A tyrosine at the very end of the chain marked one edge of the site, which ran from there across two loops to the face of a helix. The target was a putative DNA-binding transcriptional regulator from Enterobacteriaceae, possibly one domain of it, and the binder was a nanobody. Nothing was measured: every structure and outcome came from a predictive model.

Target: MAYMSIFTIDSTMNVASLTSYQTIKPMLSRYLYRQNTHPGENEGLALFIIKRTNLSRTHVFRVLADLKTGGYITMKRGKLVSIDRPLPEAY

Starting nanobody, numbered sequentially: QVQLQESGGGLVQAGGSLRLSCAASGITLDLYPMAWYRQTPGKQRERIAIIFSSGGTDYVDSVKGRFTISRDDAKNTMYLQMNSLIPEDTAVYYCNLRYTRDDEIYEFWGRGTQVTVSS

Folding the sequences together gives this model.
């Protein structure tokens, strides 16, 4: 009983607070690697993430906007140019 | 017009606590990341804490576990709770708001509030 309750609470907190951001976070490095190895790709960062995850468009844009505004990333014309600060551990 | 006003600074003994406030007008706080910076004479301003529109937070290592950034949306006010203060925390503290519109970043600062921690 207690083990299952603790696991359920932890899993719920992980899904609600960590899963979506923790899914987005590594996609930023993957996007930059892809852009370096396939120059001329015209896909935007948000679409790249949305196509490869089960996350909503609204949530992806909100996370990216906060990271951009907070000075963690530089974006131009929807494309990720650079990661300027270590990304936050949680969102 | 966006305005940010800090308050709550002052003189405090080492080990003590202060709570800084940043009241905002002309903008709704919960839509944008907001941050606290501090500056000592002769050094660049350092961002020490940020709160995202989600409510999530990030801190520099020197204040983790001692400082807590928070927001009260009903009062349109951001806070910095500062515990276990040390003399190295002596600085002018500034609140900061940034937002992006049409690929331009707009940035607003308060006037700053002095915090002095005596040994």
């Amino acid at each position: 009983m207690a083990y299952m309750s603790i696991f359920t609470i932890d899993s719920t907190m992980n899904v609600a607070s960590l899963t979506s951001y923790q899914t987005i976070k590594p996609m930023l490095s993957r996007y930059l690697y892809r852009q370096n190895t396939h120059p001329g790709e015209n896909e935007g960062l948000a679409l790249f993430i949305i196509k490869r995850t089960n996350l909503s468009r609204t949530h992806v844009f909100r996370v990216l906007a906060d990271l951009k505004t907070g000075g963690y990333i530089t974006m131009k014309r929807g494309k990720l140019v650079s990661i300027d600060r270590p990304l936050p551990e949680a969102y | 017009q966006v305005q940010l006003q800090e308050s709550g600074g002052g003189l405090v003994q080492a080990g003590g606590s202060l709570r800084l406030s940043c009241a905002a007008s002309g903008i709704t706080l919960d839509l944008y990341p907001m941050a606290w910076y501090r500056q000592t004479p002769g050094k660049q301003r350092e961002r020490i804490a940020i709160i995202f529109s989600s409510g999530g937070t990030d801190y520099v290592d020197s204040v983790k576990g001692r400082f807590t950034i928070s927001r009260d949306d009903a009062k349109n006010t951001m806070y910095l709770q500062m515990n276990s203060l040390i003399p190295e925390d002596t600085a002018v503290y500034y609140c900061n708001l940034r937002y992006t519109r049409d690929d331009e970043i707009y940035e607003f600062w308060g006037r700053g509030t002095q915090v002095t921690v005596s040994s």

At the start, the nanobody's CDR2 Phe52 lay against target Asp66, Tyr72, Pro88 and the terminal Tyr91, while its neighbour Ser53 hydrogen-bonded to target Arg62 and Asp66. CDR3 met the helix at Lys68 and Thr69. All mutations were in the nanobody, each variant being made from the parent, the best design up to that point.

Ser53Asp with Thr100Ser ranked far worse than the starting design. No reliable complex emerged. Aspartate would have set a negative charge beside target Asp66, a plausible source of repulsion, while serine in CDR3 lacked the methyl group of a threonine that had rested on target Lys68.

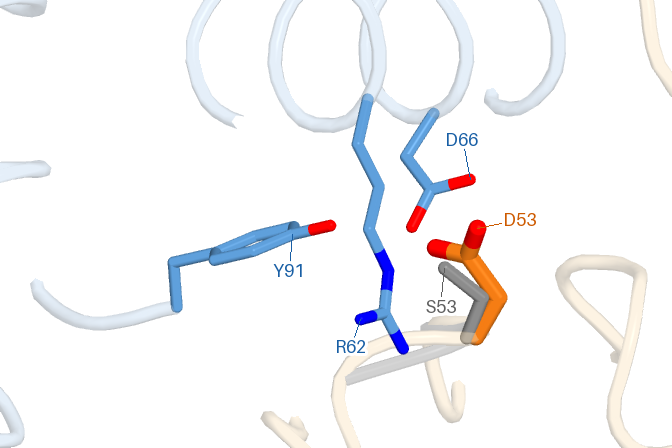
Ser53Asp overlaid on the parent's pose, with the old side chain gray, the new one orange, and target Arg62, Asp66 and Tyr91 blue. Here and below, any dashes link polar atoms that lie close in one sampled model; a bond that most other predictions lack is treated as absent in the text.

Phe52Asn with Thr100Val also scored far below the parent. The model could not place it confidently. A small amide would cover little of the target's two tyrosines and proline, and valine could not keep threonine's hydrogen bond to target Thr69.

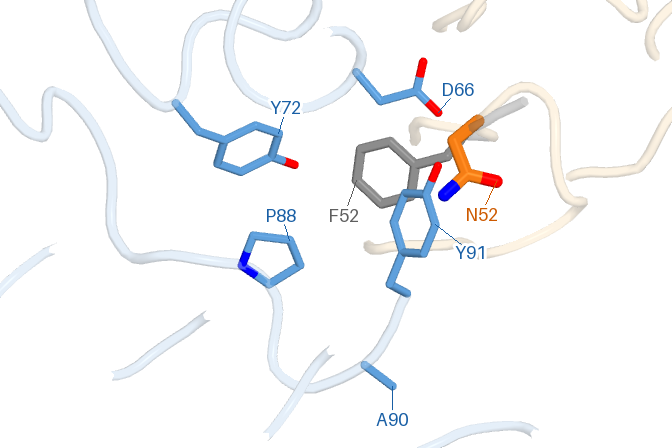
Phe52Asn on the parent's pose, among target Asp66, Tyr72, Pro88 and Tyr91.

Thr100Val with Glu107Ser ranked better and became the parent. Val100 traded the hydrogen bond for packing against both target Lys68 and Thr69, whose aliphatic parts can suit a nonpolar partner. CDR3 position 107 made no lasting contact before or after. The gain came despite several lost contacts, including the salt bridge from binder Asp103 to Lys68, and it implicated Phe52Asn in the preceding loss.

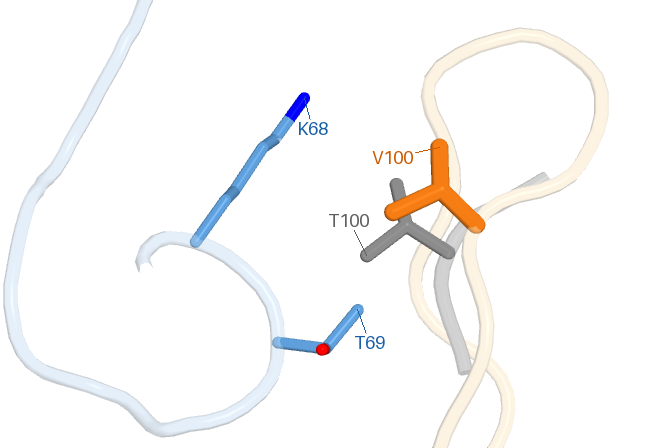
Thr100Val beside target Lys68 and Thr69.

For Phe52Ile with Ser54Val, predicted affinity was much lower. The pose became uncertain. Isoleucine kept the hydrophobicity of Phe52 but not its flat ring, and valine removed the CDR2 hydroxyl of Ser54, which had hydrogen-bonded to the backbone of target Tyr91.

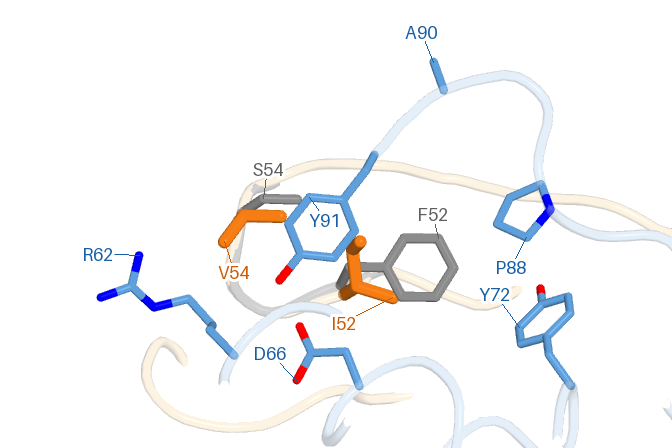
Phe52Ile and Ser54Val on the parent's pose, near target Asp66, Tyr72, Pro88 and Tyr91.

The CDR3 pair Arg98Leu and Tyr99Lys ranked far worse. Arg98 had lain against target Thr69 and bonded to its backbone, which a leucine side chain cannot do; Tyr99 had only grazed that residue. Without a dependable pose, the cause remained open.

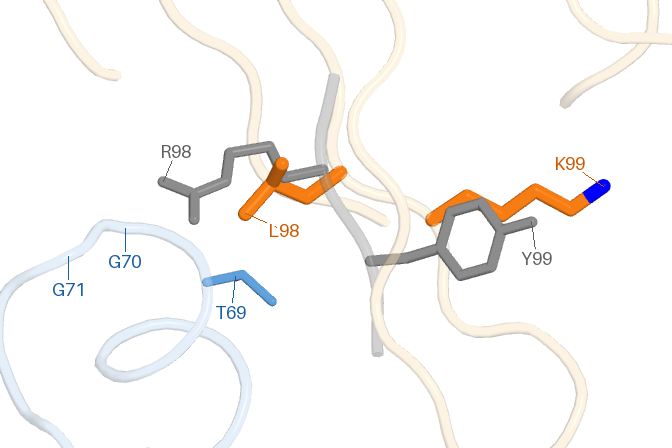
Arg98Leu and Tyr99Lys on the parent's pose, with target Thr69, Gly70 and Gly71.

Combining Ile50Tyr with Phe52Asn gave a much lower predicted affinity. Both CDR2 residues had leaned on target Tyr72, and no convincing complex formed once they changed. Adding a ring at position 50 did not make up for removing one at 52.

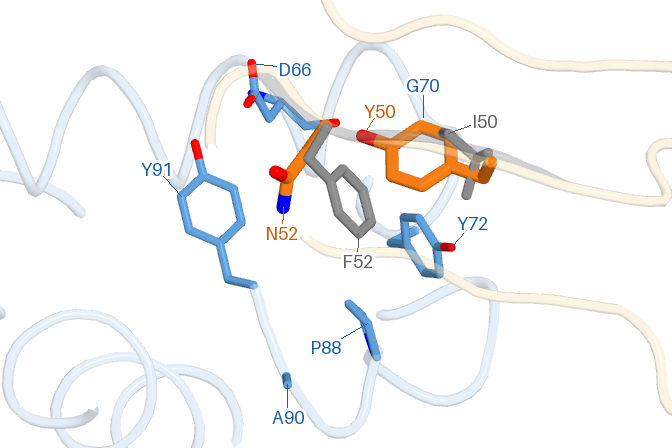
Ile50Tyr and Phe52Asn on the parent's pose, around target Tyr72, Pro88 and Tyr91.

Gly56Ser with Tyr99Ile scored far below the parent. In CDR2, Ser56 packed on target Tyr91 and bonded to its backbone, where glycine had scarcely reached. Ile99 brushed target Thr69 as tyrosine had, and binder Ile50 lost touch with target Tyr72. These contacts hardly explained so large a fall; the loop may have needed glycine's conformational freedom.

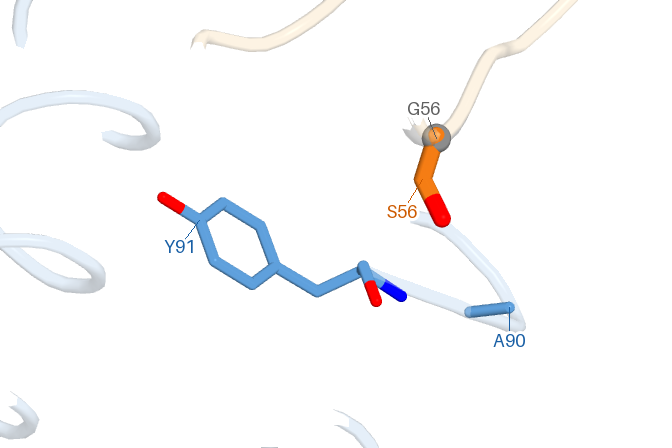
Gly56Ser next to target Ala90 and Tyr91.

Pro33His with Phe52Tyr ranked far worse. Its placement was unresolved. Pro33, in CDR1, had sat against target Asp66, where histidine might have been too bulky, and the added hydroxyl at position 52 might have crowded a snug fit. The two effects could not be separated.

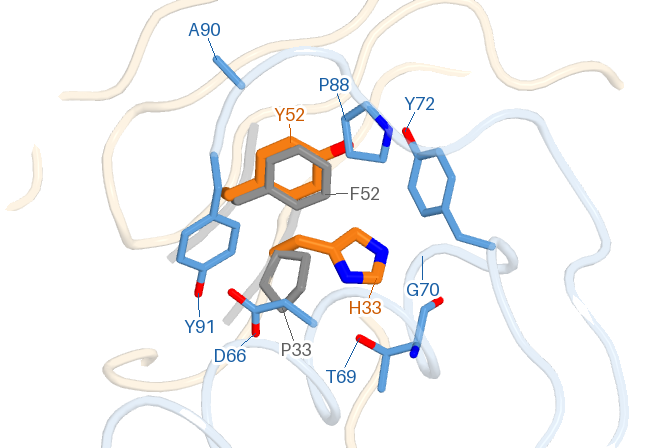
Pro33His and Phe52Tyr on the parent's pose, with target Asp66, Thr69, Tyr72 and Tyr91.

Val100Thr with Arg101Val scored about level with the parent, which was kept. Threonine regained its hydrogen bond to target Thr69 and the Asp103 salt bridge returned, while binder Arg98 stopped packing on Thr69. CDR3 position 101 had no stable partner in either form. Position 100 apparently accepted either side chain, so the earlier gain could not be credited to valine alone.

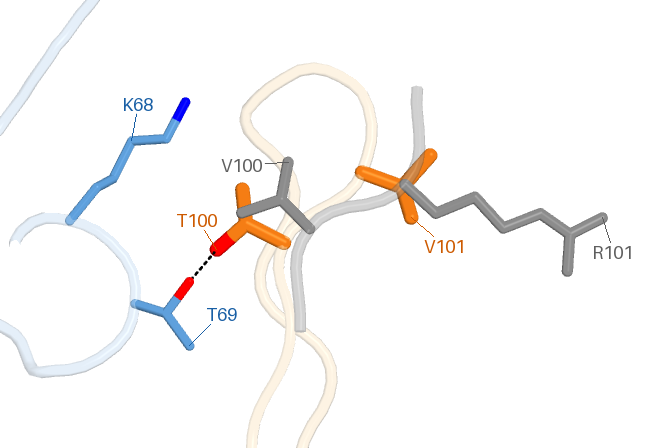
Val100Thr and Arg101Val, with target Lys68 and Thr69.

Predicted affinity dropped sharply with Ser54Arg and Gly56Ser. No trustworthy pose remained. A long cation had replaced the serine at target Tyr91, but Gly56Ser had already accompanied one large loss, so arginine was not necessarily responsible.

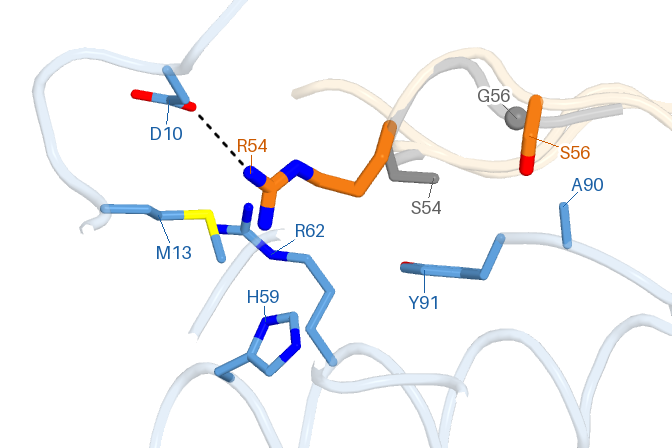
Ser54Arg and Gly56Ser, with target Asp10, Met13, His59, Arg62 and Tyr91.

Phe52Ile with Ser54Ile ranked far below the parent. As with the isoleucine and valine pair, the complex was ill defined. Branched aliphatic groups offered neither an aromatic face for the target's tyrosines nor a side-chain hydrogen bond for the Tyr91 backbone.

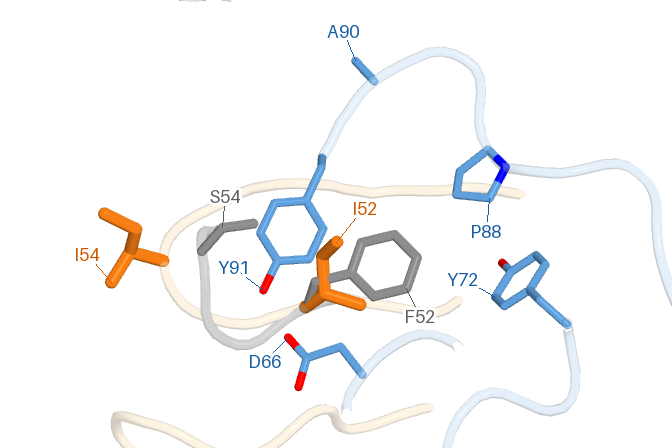
Phe52Ile and Ser54Ile on the parent's pose, near target Tyr72, Pro88 and Tyr91.

Phe52Leu with Ser53Gly scored much lower too. The model settled on no firm arrangement. Leucine offered less surface than phenylalanine, and glycine removed a hydroxyl that, in this parent, bonded to target Asp66 and Tyr91.

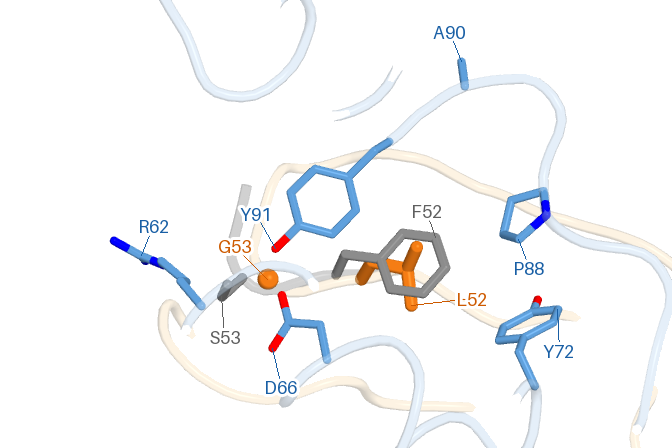
Phe52Leu and Ser53Gly, with target Arg62, Asp66, Tyr72 and Tyr91.

With Ser53Arg and Ser54Glu, predicted affinity was far lower. Binding geometry was again in doubt. Arginine might have paired with target Asp66, but target Arg62 stood nearby, and two long charged chains probably fitted poorly where the serines had made close hydrogen bonds.

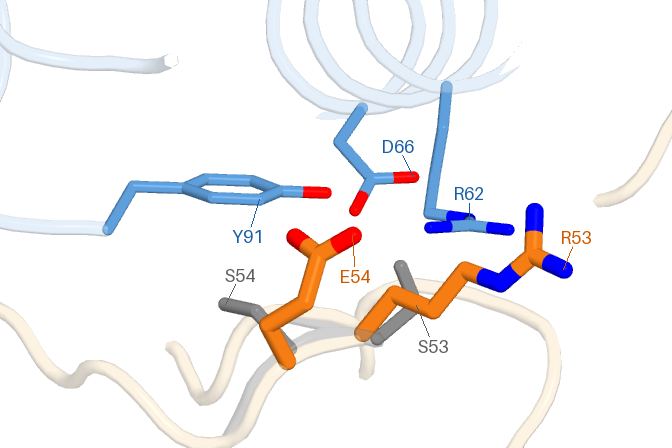
Ser53Arg and Ser54Glu on the parent's pose, near target Arg62, Asp66 and Tyr91.

Leu31Gly with Ser54His scored above the parent and replaced it. In CDR1, where leucine had made no regular contact, the Gly31 backbone bonded to target Arg62. His54 kept serine's packing and backbone hydrogen bond with target Tyr91 and also reached target Asn14 and Ser17, as suits a flat, polar ring. The nanobody shifted: its Pro33 gained target Ala65 and Thr69, while its Arg47 and Ile50 left target Tyr72. Either mutation could have driven the gain.

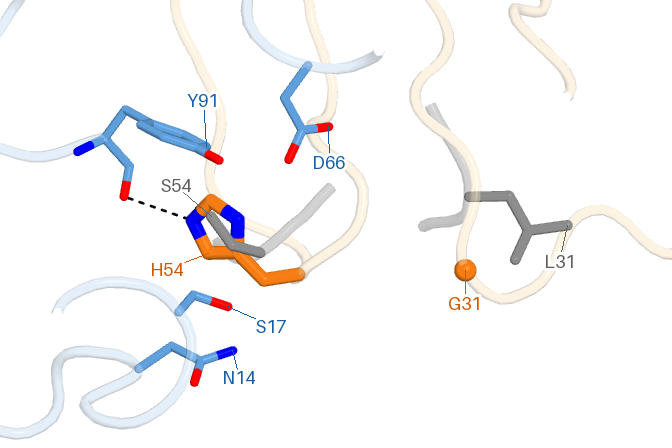
Ser54His and Leu31Gly, with target Asn14, Ser17, Asp66 and Tyr91.

Ser53Ile with Asp58Tyr ranked far worse than this new parent. It yielded no credible pose. Ser53 had held target Asp66 through both backbone and side chain, whereas Asp58, also in CDR2, was only just in reach of target Tyr72. Putting a hydrocarbon against the Asp66 carboxylate seemed the likelier cause.

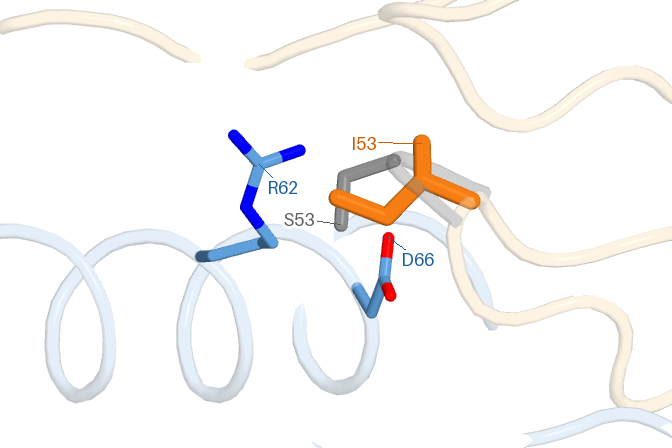
Ser53Ile facing target Arg62 and Asp66.

Predicted affinity was higher for Tyr32His with Arg98Gly, and both were kept. CDR1 position 32 had no consistent contact either way. Arg98 had bonded to target Thr69 but also lay close to the like charge of target Lys68; glycine barely met Thr69. In the framework, Tyr37 now bonded to the backbones of target Thr69 and Gly71, and Arg47 traded Thr69 for Tyr72, though His54 lost its bond to target Tyr91. Relief of repulsion and bulk may have let the framework approach. Since the Arg98Leu variant had ranked far worse, removing the charge was evidently no guarantee.

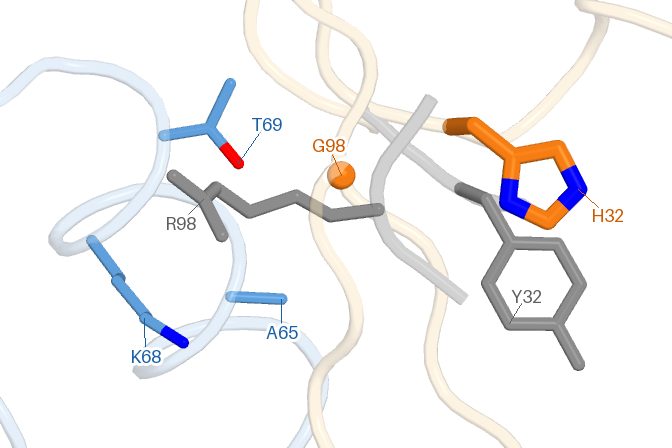
Arg98Gly and Tyr32His, with target Ala65, Lys68 and Thr69.

This variant was the best overall. It carried Leu31Gly, Tyr32His, Ser54His, Arg98Gly, Thr100Val and Glu107Ser, ranked far better than the start, and had a confidently predicted interface.

Final nanobody: QVQLQESGGGLVQAGGSLRLSCAASGITLDGHPMAWYRQTPGKQRERIAIIFSHGGTDYVDSVKGRFTISRDDAKNTMYLQMNSLIPEDTAVYYCNLGYVRDDEIYSFWGRGTQVTVSS

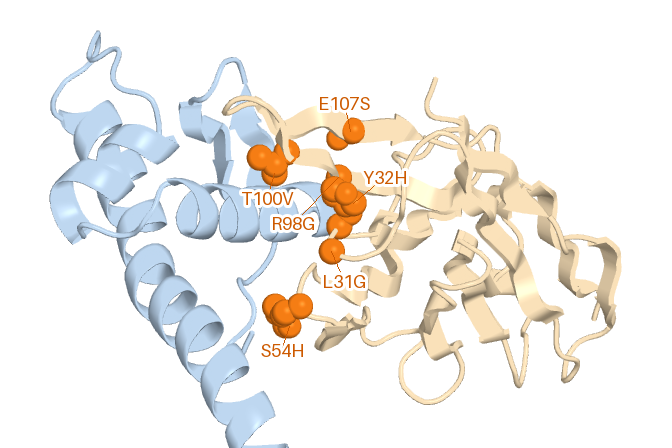
The final complex, target pale blue and nanobody pale orange, with side chains that differ from the start as orange spheres.

The predictions favored a CDR2 core of phenylalanine at 52, against target Asp66, Tyr72 and Tyr91, and a small hydrogen-bonding serine at 53, facing Asp66. Every variant altering either ranked far worse, although each carried a second mutation. Position 54 suited serine or histidine against Tyr91, and the best design paired glycines at 31 and 98 with the original Gly56.

Along the target helix, the predictions favored mostly nonpolar cover: binder Pro33 on Ala65, Asp66 and Thr69, Ile50 on Thr69 and Gly70, Val100 on Phe61, and Ile105 on Phe61, Leu64, Ala65 and Lys68. Polar groups completed the interface, with binder Tyr37 and Arg47 bonding to the target backbone from Thr69 to Gly71, Asp58 to Tyr72, and Asp103 pairing with Arg57. On this evidence, the changes to avoid were replacing Phe52 or Ser53, putting charged or branched aliphatic side chains at 54, and substituting Gly56 or Tyr99.